Mutating an antibody Fv against bacterial NADH dehydrogenase

The target was a bacterial NADH dehydrogenase: MDRQSIIKQFEPVKDNLLNILHALQNSNPENYLSVDDLKLVSHYLNITYSSVYGVVKYYSMFSLKPRGKYVIRICKSPMCHMIGNKEIIDGLKETGYKLGETSGDKLFSVEETECLGRCAKAPALMINDKTYTALDRKKLKELIQSIKLNEQNTK

The starting Fv, numbered sequentially along each chain: VH: EVQLVESGGGLVQPGGSLRLSCAASGFTLIVFKMNWVRQAPGKGLEWVSYISGSRGTKYYADSVKGRFTISRDNAKNSLYLQMNSLRAEDTAVYYCARSGFFYTGLGVRYKIDYWGQGTLVTVSS VL: DIVMTQSPLSLPVTPGEPASISCRSSQSLDELYVEPDLDWYLQKPGQSPQLLIYLDSKRYSGVPDRFSGSGSGTDFTLKISRVEAEDVGVYYCMQDGLLRTFGQGTRLEIK

Predicted structure:
């Protein structure tokens, strides 16, 4: 897992900035971008560190801190909050999973993201690539438990 | 040049097992979400499974859950599908497929942009 | 799961004429800030599938501009403005919002 070999798959042009950042994050076992990653990208593309940092902060799929194996993303749109995603956030707090944090066992991270496109089916969330709709607190707890059970059975 | 080459297909009896392989070249496999998609003879496409990034999270269609296991070997840049408890309805050409990055505003979507040639699995007594 | 239903299942077309393929989803694919998450694939005879259209209306690299996609909600359409012999094959729509699901396919043939 050599960061240089991952970066060099892409031509050193500014148009590849998002692709390079995404590839580095996806290859990282903790699914984030380190300061060293940003410095390597800055050097490779011949752009400032602050430009790279700004892109990472702007786009919702990037993280500057380690994330769990399952990333729970909740729509931050006021519309989604009004429809019912507040109940999902509150339910996660009740189970010990706080917005903006990674669980101690590094299994879950909870993040806000731009609209998931599922407002008509709220309450909704995304876990990694899979969207779950029409949730209530009970369904949320069952979903979390099923993921935990699956992790125990595959380890 | 991106290439995906499947192998390991063949004839197997119901209840049997088979392991499919997919050798990837022209890209680093761990960077991309990797899929298995199958097509029964004369029928349409059916998504089977995918595995994501270094986190290795795995997803399966209900029709194969509990019987199939997707995996990868990063040193060999290869994707695998272990198929157990095979049934006649699992008879299909199995494609290895890569999902690339397709950016949307401030987010990303993952769309299959490259497919292998497929390998035939026949489950018959 | 979201069921994707295509029509027609078989579409004979005279070369040079337009063709239209419909895809309906069992749930809305609308999104607030992005195009619907609906893709189109073509499988030419004896070949693996290939991406044509992604996110409802965006042409993948190298796809001729005679192909266009449109739609919203549950109803989506792939149009070919002038069918050519090389367009023969089976067209699949696919949704990618939940688990990935394909339509049953539309076989385009030359009359």
């Amino acid at each position: 897992m050599d960061r240089q070999s991952i970066i060099k798959q892409f031509e050193p042009v500014k148009d590849n900035l998002l692709n390079i950042l995404h590839a580095l994050q996806n290859s990282n076992p903790e699914n984030y971008l380190s300061v060293d990653d940003l410095k390597l990208v800055s050097h490779y593309l011949n752009i400032t560190y602050s430009s790279v940092y700004g892109v990472v902060k702007y786009y919702s799929m990037f993280s500057l801190k380690p994330r769990g194996k399952y990333v729970i993303r909740i729509c931050k749109s006021p519309m989604c909050h009004m429809i019912g995603n507040k109940e999902i956030i509150d339910g996660l707090k009740e189970t010990g999973y706080k917005l903006g944090e990674t669980s101690g066992d590094k299994l879950f991270s909870v993040e806000e993201t731009e609209c998931l496109g599922r407002c008509a089916k709220a309450p909704a969330l995304m876990i990694n690539d899979k969207t779950y709709t029409a949730l209530d607190r009970k369904k949320l707890k069952e979903l979390i438990q099923s993921i935990k059970l699956n992790e125990q059975n595959t380890k | 040049e991106v290439q995906l080459v499947e192998s390991g297909g063949g004839l197997v009896q119901p209840g049997g097992s088979l392991r499919l392989s997919c050798a990837a070249s022209g890209f680093t496999l761990i960077v991309f979400k990797m899929n298995w998609v199958r097509q029964a003879p004369g029928k349409g496409l059916e998504w089977v499974s995918y595995i994501s990034g270094s986190r290795g999270t795995k997803y399966y269609a209900d029709s194969v859950k509990g019987r199939f296991t997707i995996s990868r070997d990063n040193a060999k840049n290869s994707l695998y599908l272990q198929m157990n408890s095979l049934r006649a309805e699992d008879t299909a050409v199995y494609y290895c497929a890569r999902s690339g990055f397709f950016y949307t505003g401030l987010g990303v979507r993952y769309k299959i942009d490259y497919w292998g040639q497929g390998t035939l699995v026949t489950v018959s007594s | 799961d979201i069921v994707m239903t295509q029509s027609p299942l078989s579409l004979p077309v005279t070369p040079g004429e337009p063709a239209s393929i419909s895809c309906r989803s069992s749930q809305s694919l609308d999104e607030l800030y992005v195009e619907p998450d609906l893709d189109w694939y073509l499988q030419k005879p004896g070949q693996s599938p290939q991406l044509l259209i992604y996110l409802d209306s965006k042409r993948y690299s190298g796809v001729p501009d005679r192909f266009s996609g449109s739609g919203s909600g549950t109803d989506f359409t792939l149009k070919i403005s002038r069918v050519e012999a090389e367009d023969v094959g089976v067209y699949y729509c696919m949704q990618d919002g939940l688990l990935r699901t394909f339509g049953q396919g539309t076989r385009l043939e030359i009359k």

All structures and effects on binding came from comparing computed models, and none was measured.

The first step introduced heavy-chain S54Y/F101Y, and the Fv was predicted to hold the target far more loosely than the starting design, which remained the reference. S54 had hydrogen-bonded to the backbone of target N26 and N28, whereas Y54 only lay against target M1, S27 and P29. Y101 reached beyond target H22 to F10, N19 and A23, but the Fv shifted and heavy-chain Y50 lost its hydrogen bond to target D129. The added bulk probably fitted poorly, though neither mutation was tested alone.

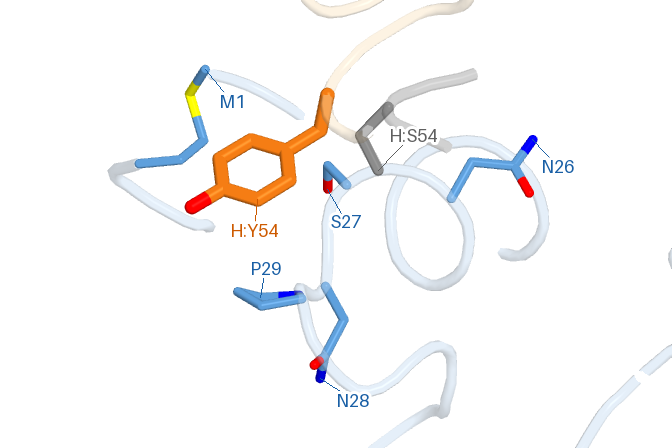
Heavy-chain S54Y, with the old side chain gray, the new one orange, and target M1, N26, S27, N28 and P29 blue. Only one of the repeated predictions is pictured each time, with dashes for its possible hydrogen bonds; the text counts only contacts that most of the models share.

Heavy-chain S54A with light-chain E31D was evaluated next, and the prediction was neutral. A54 kept the backbone hydrogen bond to target N26 and nestled against S27, N28 and P29. The shorter D31 lost the salt bridge that E31 had made with target R118. Neither mutation was kept.

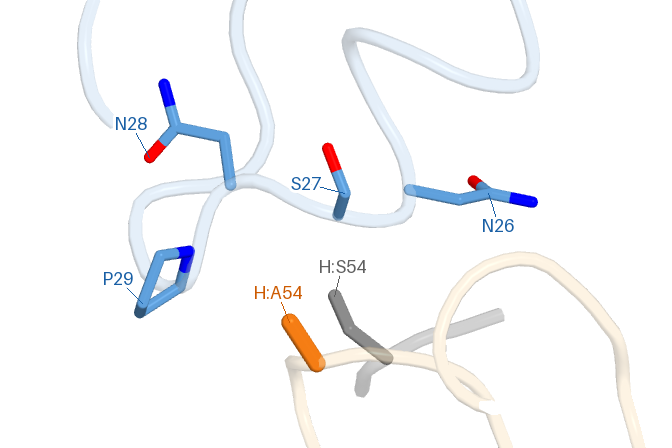
Heavy-chain S54A beside target N26, S27, N28 and P29.

Heavy-chain L106I with light-chain Y33F seemed inconsequential for modelled binding, and the reference stood. I106 preserved the contact with target Y58 and the hydrogen bonds to target S60, plausibly because these bonds used the binder's backbone, and it also reached target E114. F33 only grazed target C115, against which the tyrosine had rested.

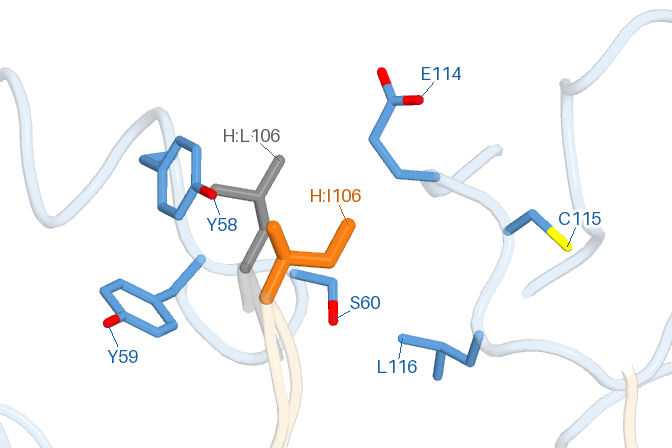
Heavy-chain L106I with target Y58, S60 and E114.

With heavy-chain G53A/G107K applied, binding was expected to stay flat. The added methyl of A53 firmed up a marginal contact with target N26, but K107, like the glycine before it, hardly engaged the target. Light-chain L32 lost its contact with target C119. The pair was set aside.

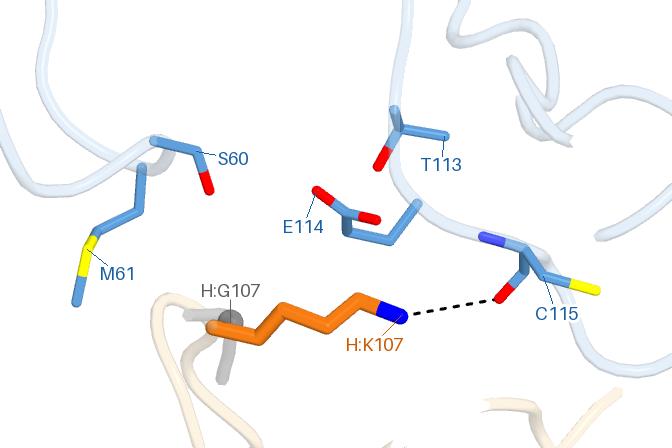
Heavy-chain G107K near target S60, M61, E114 and C115.

After heavy-chain T28S and light-chain E31D, the Fv was predicted to bind about as tightly as the reference, which was retained. Serine has the same hydroxyl group as threonine and preserved its hydrogen bonding to target Q9. D31 again gave up the salt bridge to target R118, suggesting that this charge pair contributed little.

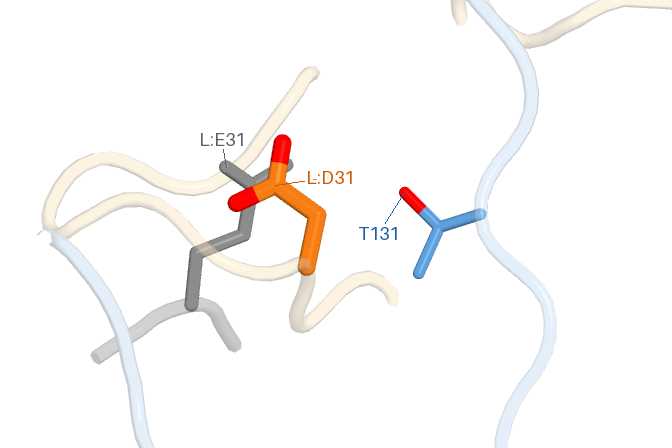
Light-chain E31D near target T131, with the old binder laid onto the new pose.

Heavy-chain T28I was evaluated alone, and the computed effect was neutral. Isoleucine lost the side-chain hydrogen bond to target Q9, kept the backbone one, and settled against target M1, S5, I6 and Q9. The new packing apparently just repaid the lost polar contact, and the reference was unchanged.

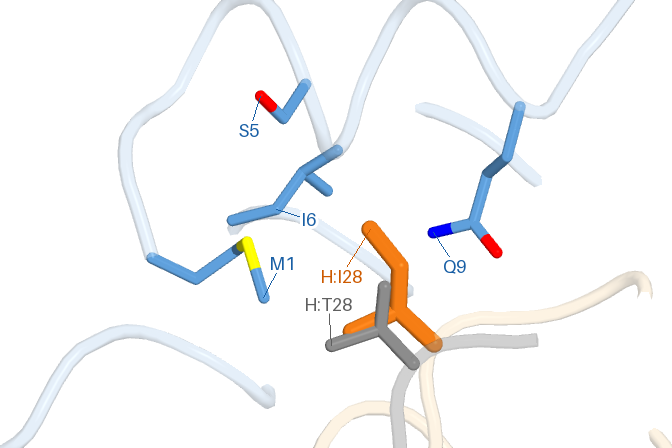
Heavy-chain T28I with target M1, S5, I6 and Q9.

Heavy-chain V31R/G107T appeared highly unfavorable to predicted binding and was discarded. V31 had sat against target A23, with its backbone hydrogen-bonded to target N26, while G107 had made only glancing contact. The mutant could not be placed reliably on the target, so its contacts were unknown. A long, charged arginine may not have fitted where valine did, but the threonine could also have contributed.

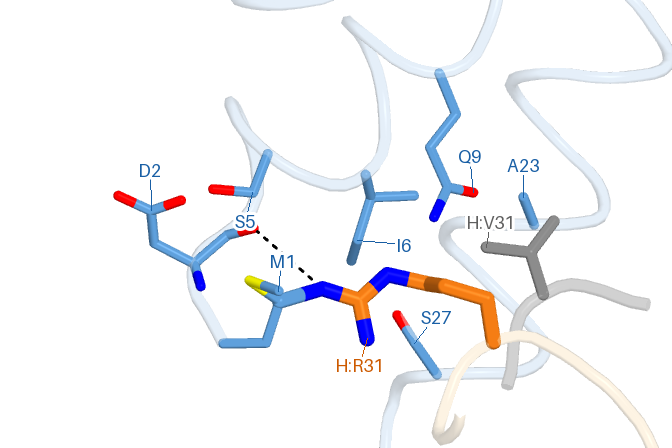
Heavy-chain V31R with target I6, Q9, A23 and S27.

With heavy-chain Y103M and light-chain G97D, binding was predicted to stay level. M103 still touched target L18 and M61 but lacked the tyrosine's hydrogen bonds to L18 and N19, and heavy-chain L106 lost its hold on target Y58 and S60. In exchange, D97 formed salt bridges with target R118 and K121, where glycine had offered almost nothing. Gains and losses seemed to cancel, and neither mutation was carried forward.

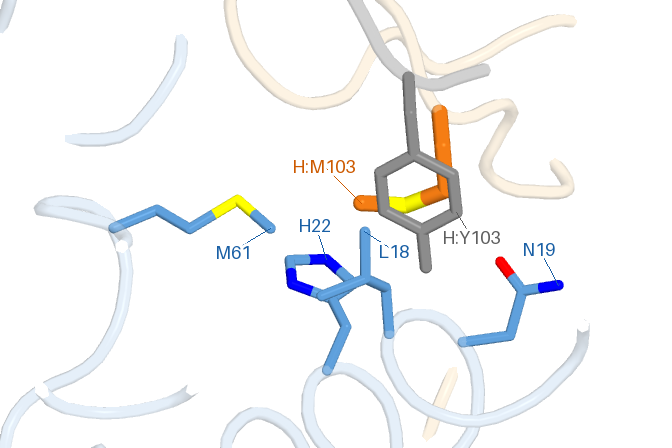
Heavy-chain Y103M among target L18, N19, H22 and M61.

After heavy-chain G107K and light-chain Y33E, the modelled Fv held on about as tightly as the reference, which again stayed in place. K107 now met target L116, while E33 lost the tyrosine's contact with target C115. The hydrogen bonds to target S60 and the salt bridge to R118 also disappeared, perhaps offset by new packing against target N19, S27 and T131.

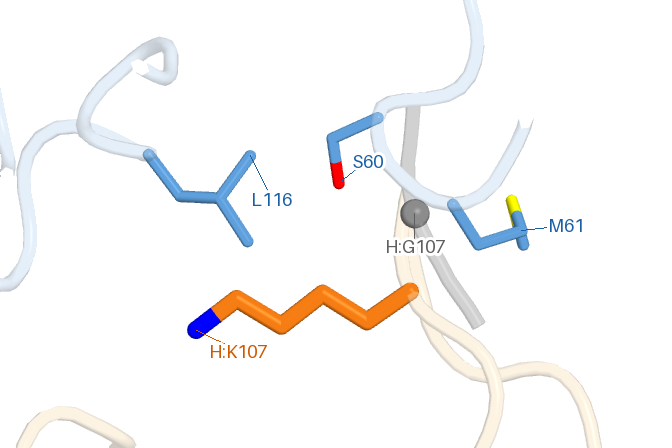
Heavy-chain G107K with target S60, M61 and L116.

Heavy-chain T28I/S54A was evaluated next, and the prediction was favorable, making this design the reference. Both positions traded side-chain hydrogen bonding for packing, I28 against target M1, S5, I6 and Q9, and A54 against target S27, N28 and P29. Both kept their backbone hydrogen bonds, and heavy-chain V31 gained contact with target I6. T28I had been neutral alone, as had S54A alongside light-chain E31D, so small gains may have added up, or E31D may earlier have masked a benefit.

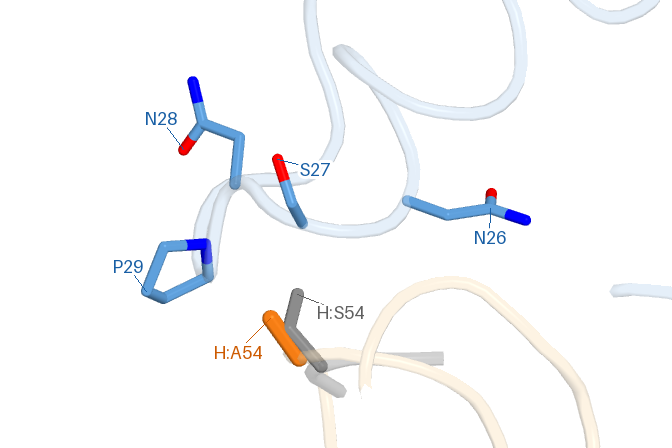
Heavy-chain S54A with target N26, S27, N28 and P29.

Heavy-chain K58I, placed in this new reference, appeared favorable to computed binding and was carried forward. The lysine had made no lasting contact, whereas I58 rested against target T154 and hydrogen-bonded through its backbone to target N150. The Fv shifted, bringing heavy-chain Y59 onto target N150 and heavy-chain R55 to target P29 and K106, while heavy-chain Y50 lost its bond to target D129. The gain belonged to this mutation, though it may have arisen partly from the repositioning.

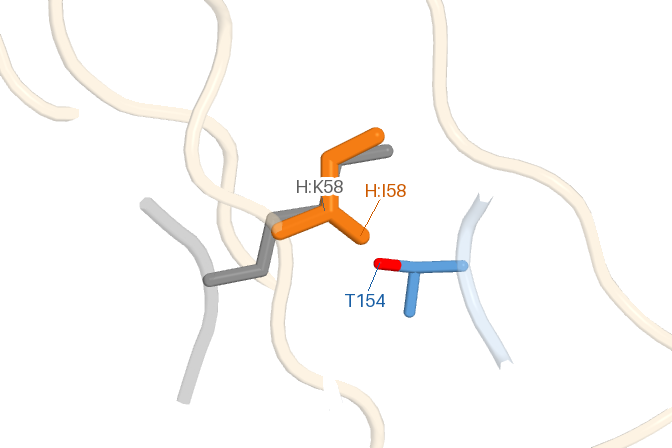
Heavy-chain K58I beside target T154.

With heavy-chain T57I/G107L added, binding was predicted to rise, and both mutations entered the reference. T57 had touched target Y70, and I57 extended the contact to K69. L107 lay against target M61 and M126, flexible nonpolar side chains that suit leucine, where glycine had only brushed the surface. Heavy-chain Y103 gained target H22 but lost M61 and its hydrogen bond to L18, and heavy-chain R55 lost its bond to target K106. Better hydrophobic packing probably outweighed these losses, although the credit could not be divided between the mutations.

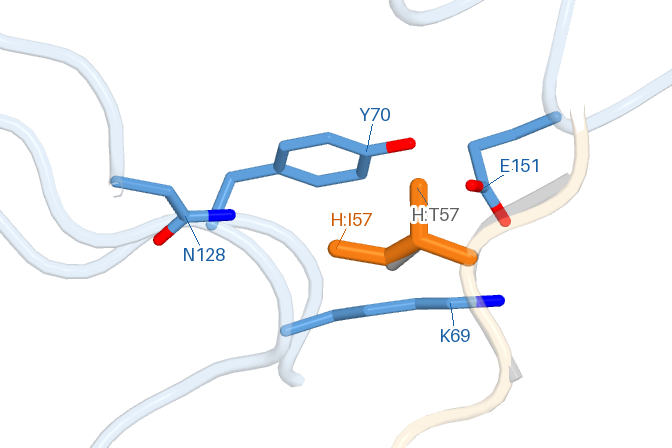
Heavy-chain T57I with target K69, Y70, N128 and E151.

After heavy-chain I30Q/F101L, the Fv was predicted to hold the target more loosely than the reference did, and the pair was dropped. Position 30 skimmed target M1, N26 and S27 with either side chain. F101 had spanned target N19, H22 and A23, whereas L101 reached only H22. Losing the broad aromatic face was the likelier cause, but heavy-chain K33 also came near the like-charged target K130, and light-chain L32 lost contact with target K121.

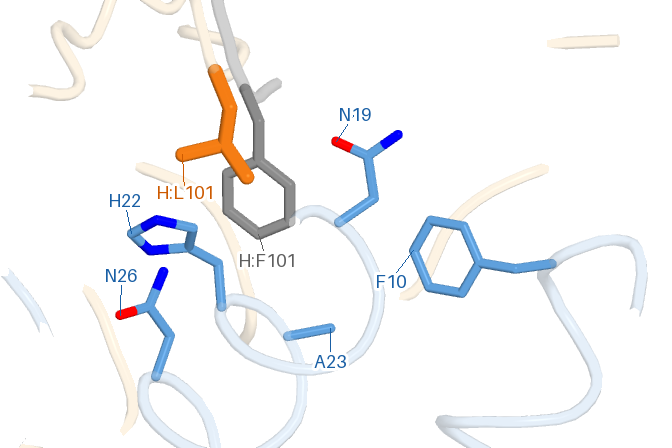
Heavy-chain F101L with target F10, N19, H22, A23 and N26.

Heavy-chain F32L with light-chain L98P was evaluated, and the computed effect was neutral, so neither was adopted. F32 had only grazed target Q9 and F10, and its replacement made no stable contact. Light-chain position 98 remained at the fringe, near target Y132. Both sites were probably too peripheral to matter much.

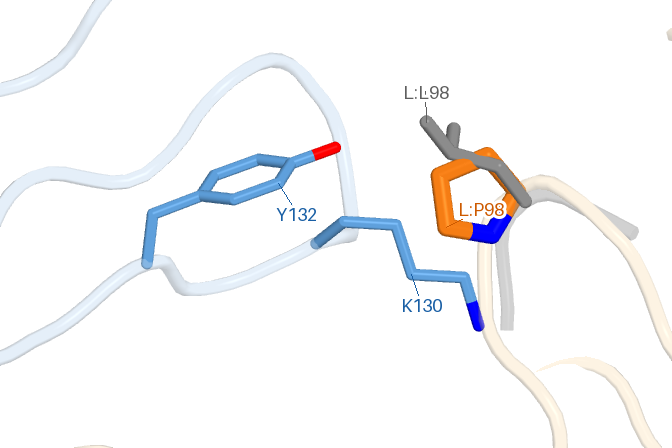
Light-chain L98P near target K130 and Y132.

The best design carried heavy-chain T28I/S54A/T57I/K58I/G107L with the light chain unchanged. It had a confidently modelled interface and was predicted to bind far better than the starting Fv.

Its sequence was: VH: EVQLVESGGGLVQPGGSLRLSCAASGFILIVFKMNWVRQAPGKGLEWVSYISGARGIIYYADSVKGRFTISRDNAKNSLYLQMNSLRAEDTAVYYCARSGFFYTGLLVRYKIDYWGQGTLVTVSS VL: DIVMTQSPLSLPVTPGEPASISCRSSQSLDELYVEPDLDWYLQKPGQSPQLLIYLDSKRYSGVPDRFSGSGSGTDFTLKISRVEAEDVGVYYCMQDGLLRTFGQGTRLEIK

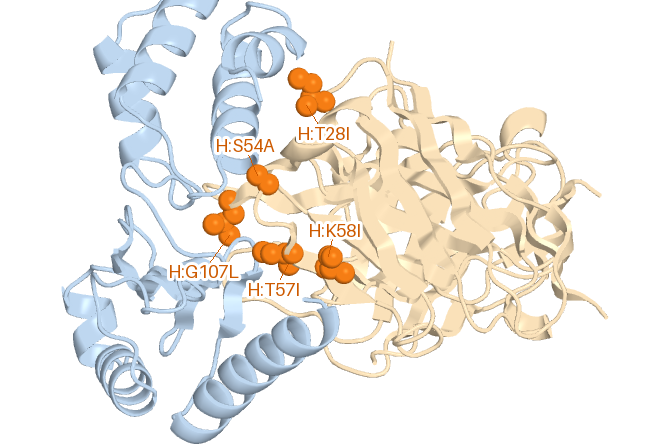
The final complex, with the target pale blue, the binder pale orange and the side chains that differ from the start as orange spheres.

Against this target, the predictions favored an interface carried mainly by the heavy chain, with nonpolar packing around backbone hydrogen bonds. On that chain, the preferred combination was isoleucine at 28 against the target's N-terminal helix, at 57 against target K69 and Y70, and at 58 against target T154, with leucine at 107 against target M61 and M126. It also included compact residues at heavy-chain 31 and 54, whose backbones bonded to target N26, and phenylalanine at 101 across target N19, H22 and A23. Salt bridges from heavy-chain K33 to target D129 and from light-chain D37 to target K130 accompanied this packing, though neither position was varied, and no step involving a light-chain mutation brought a predicted gain. The changes to avoid, each inferred from paired mutations, were a bulky ring at heavy-chain 54, a long charged side chain at 31, and loss of the aromatic ring at 101.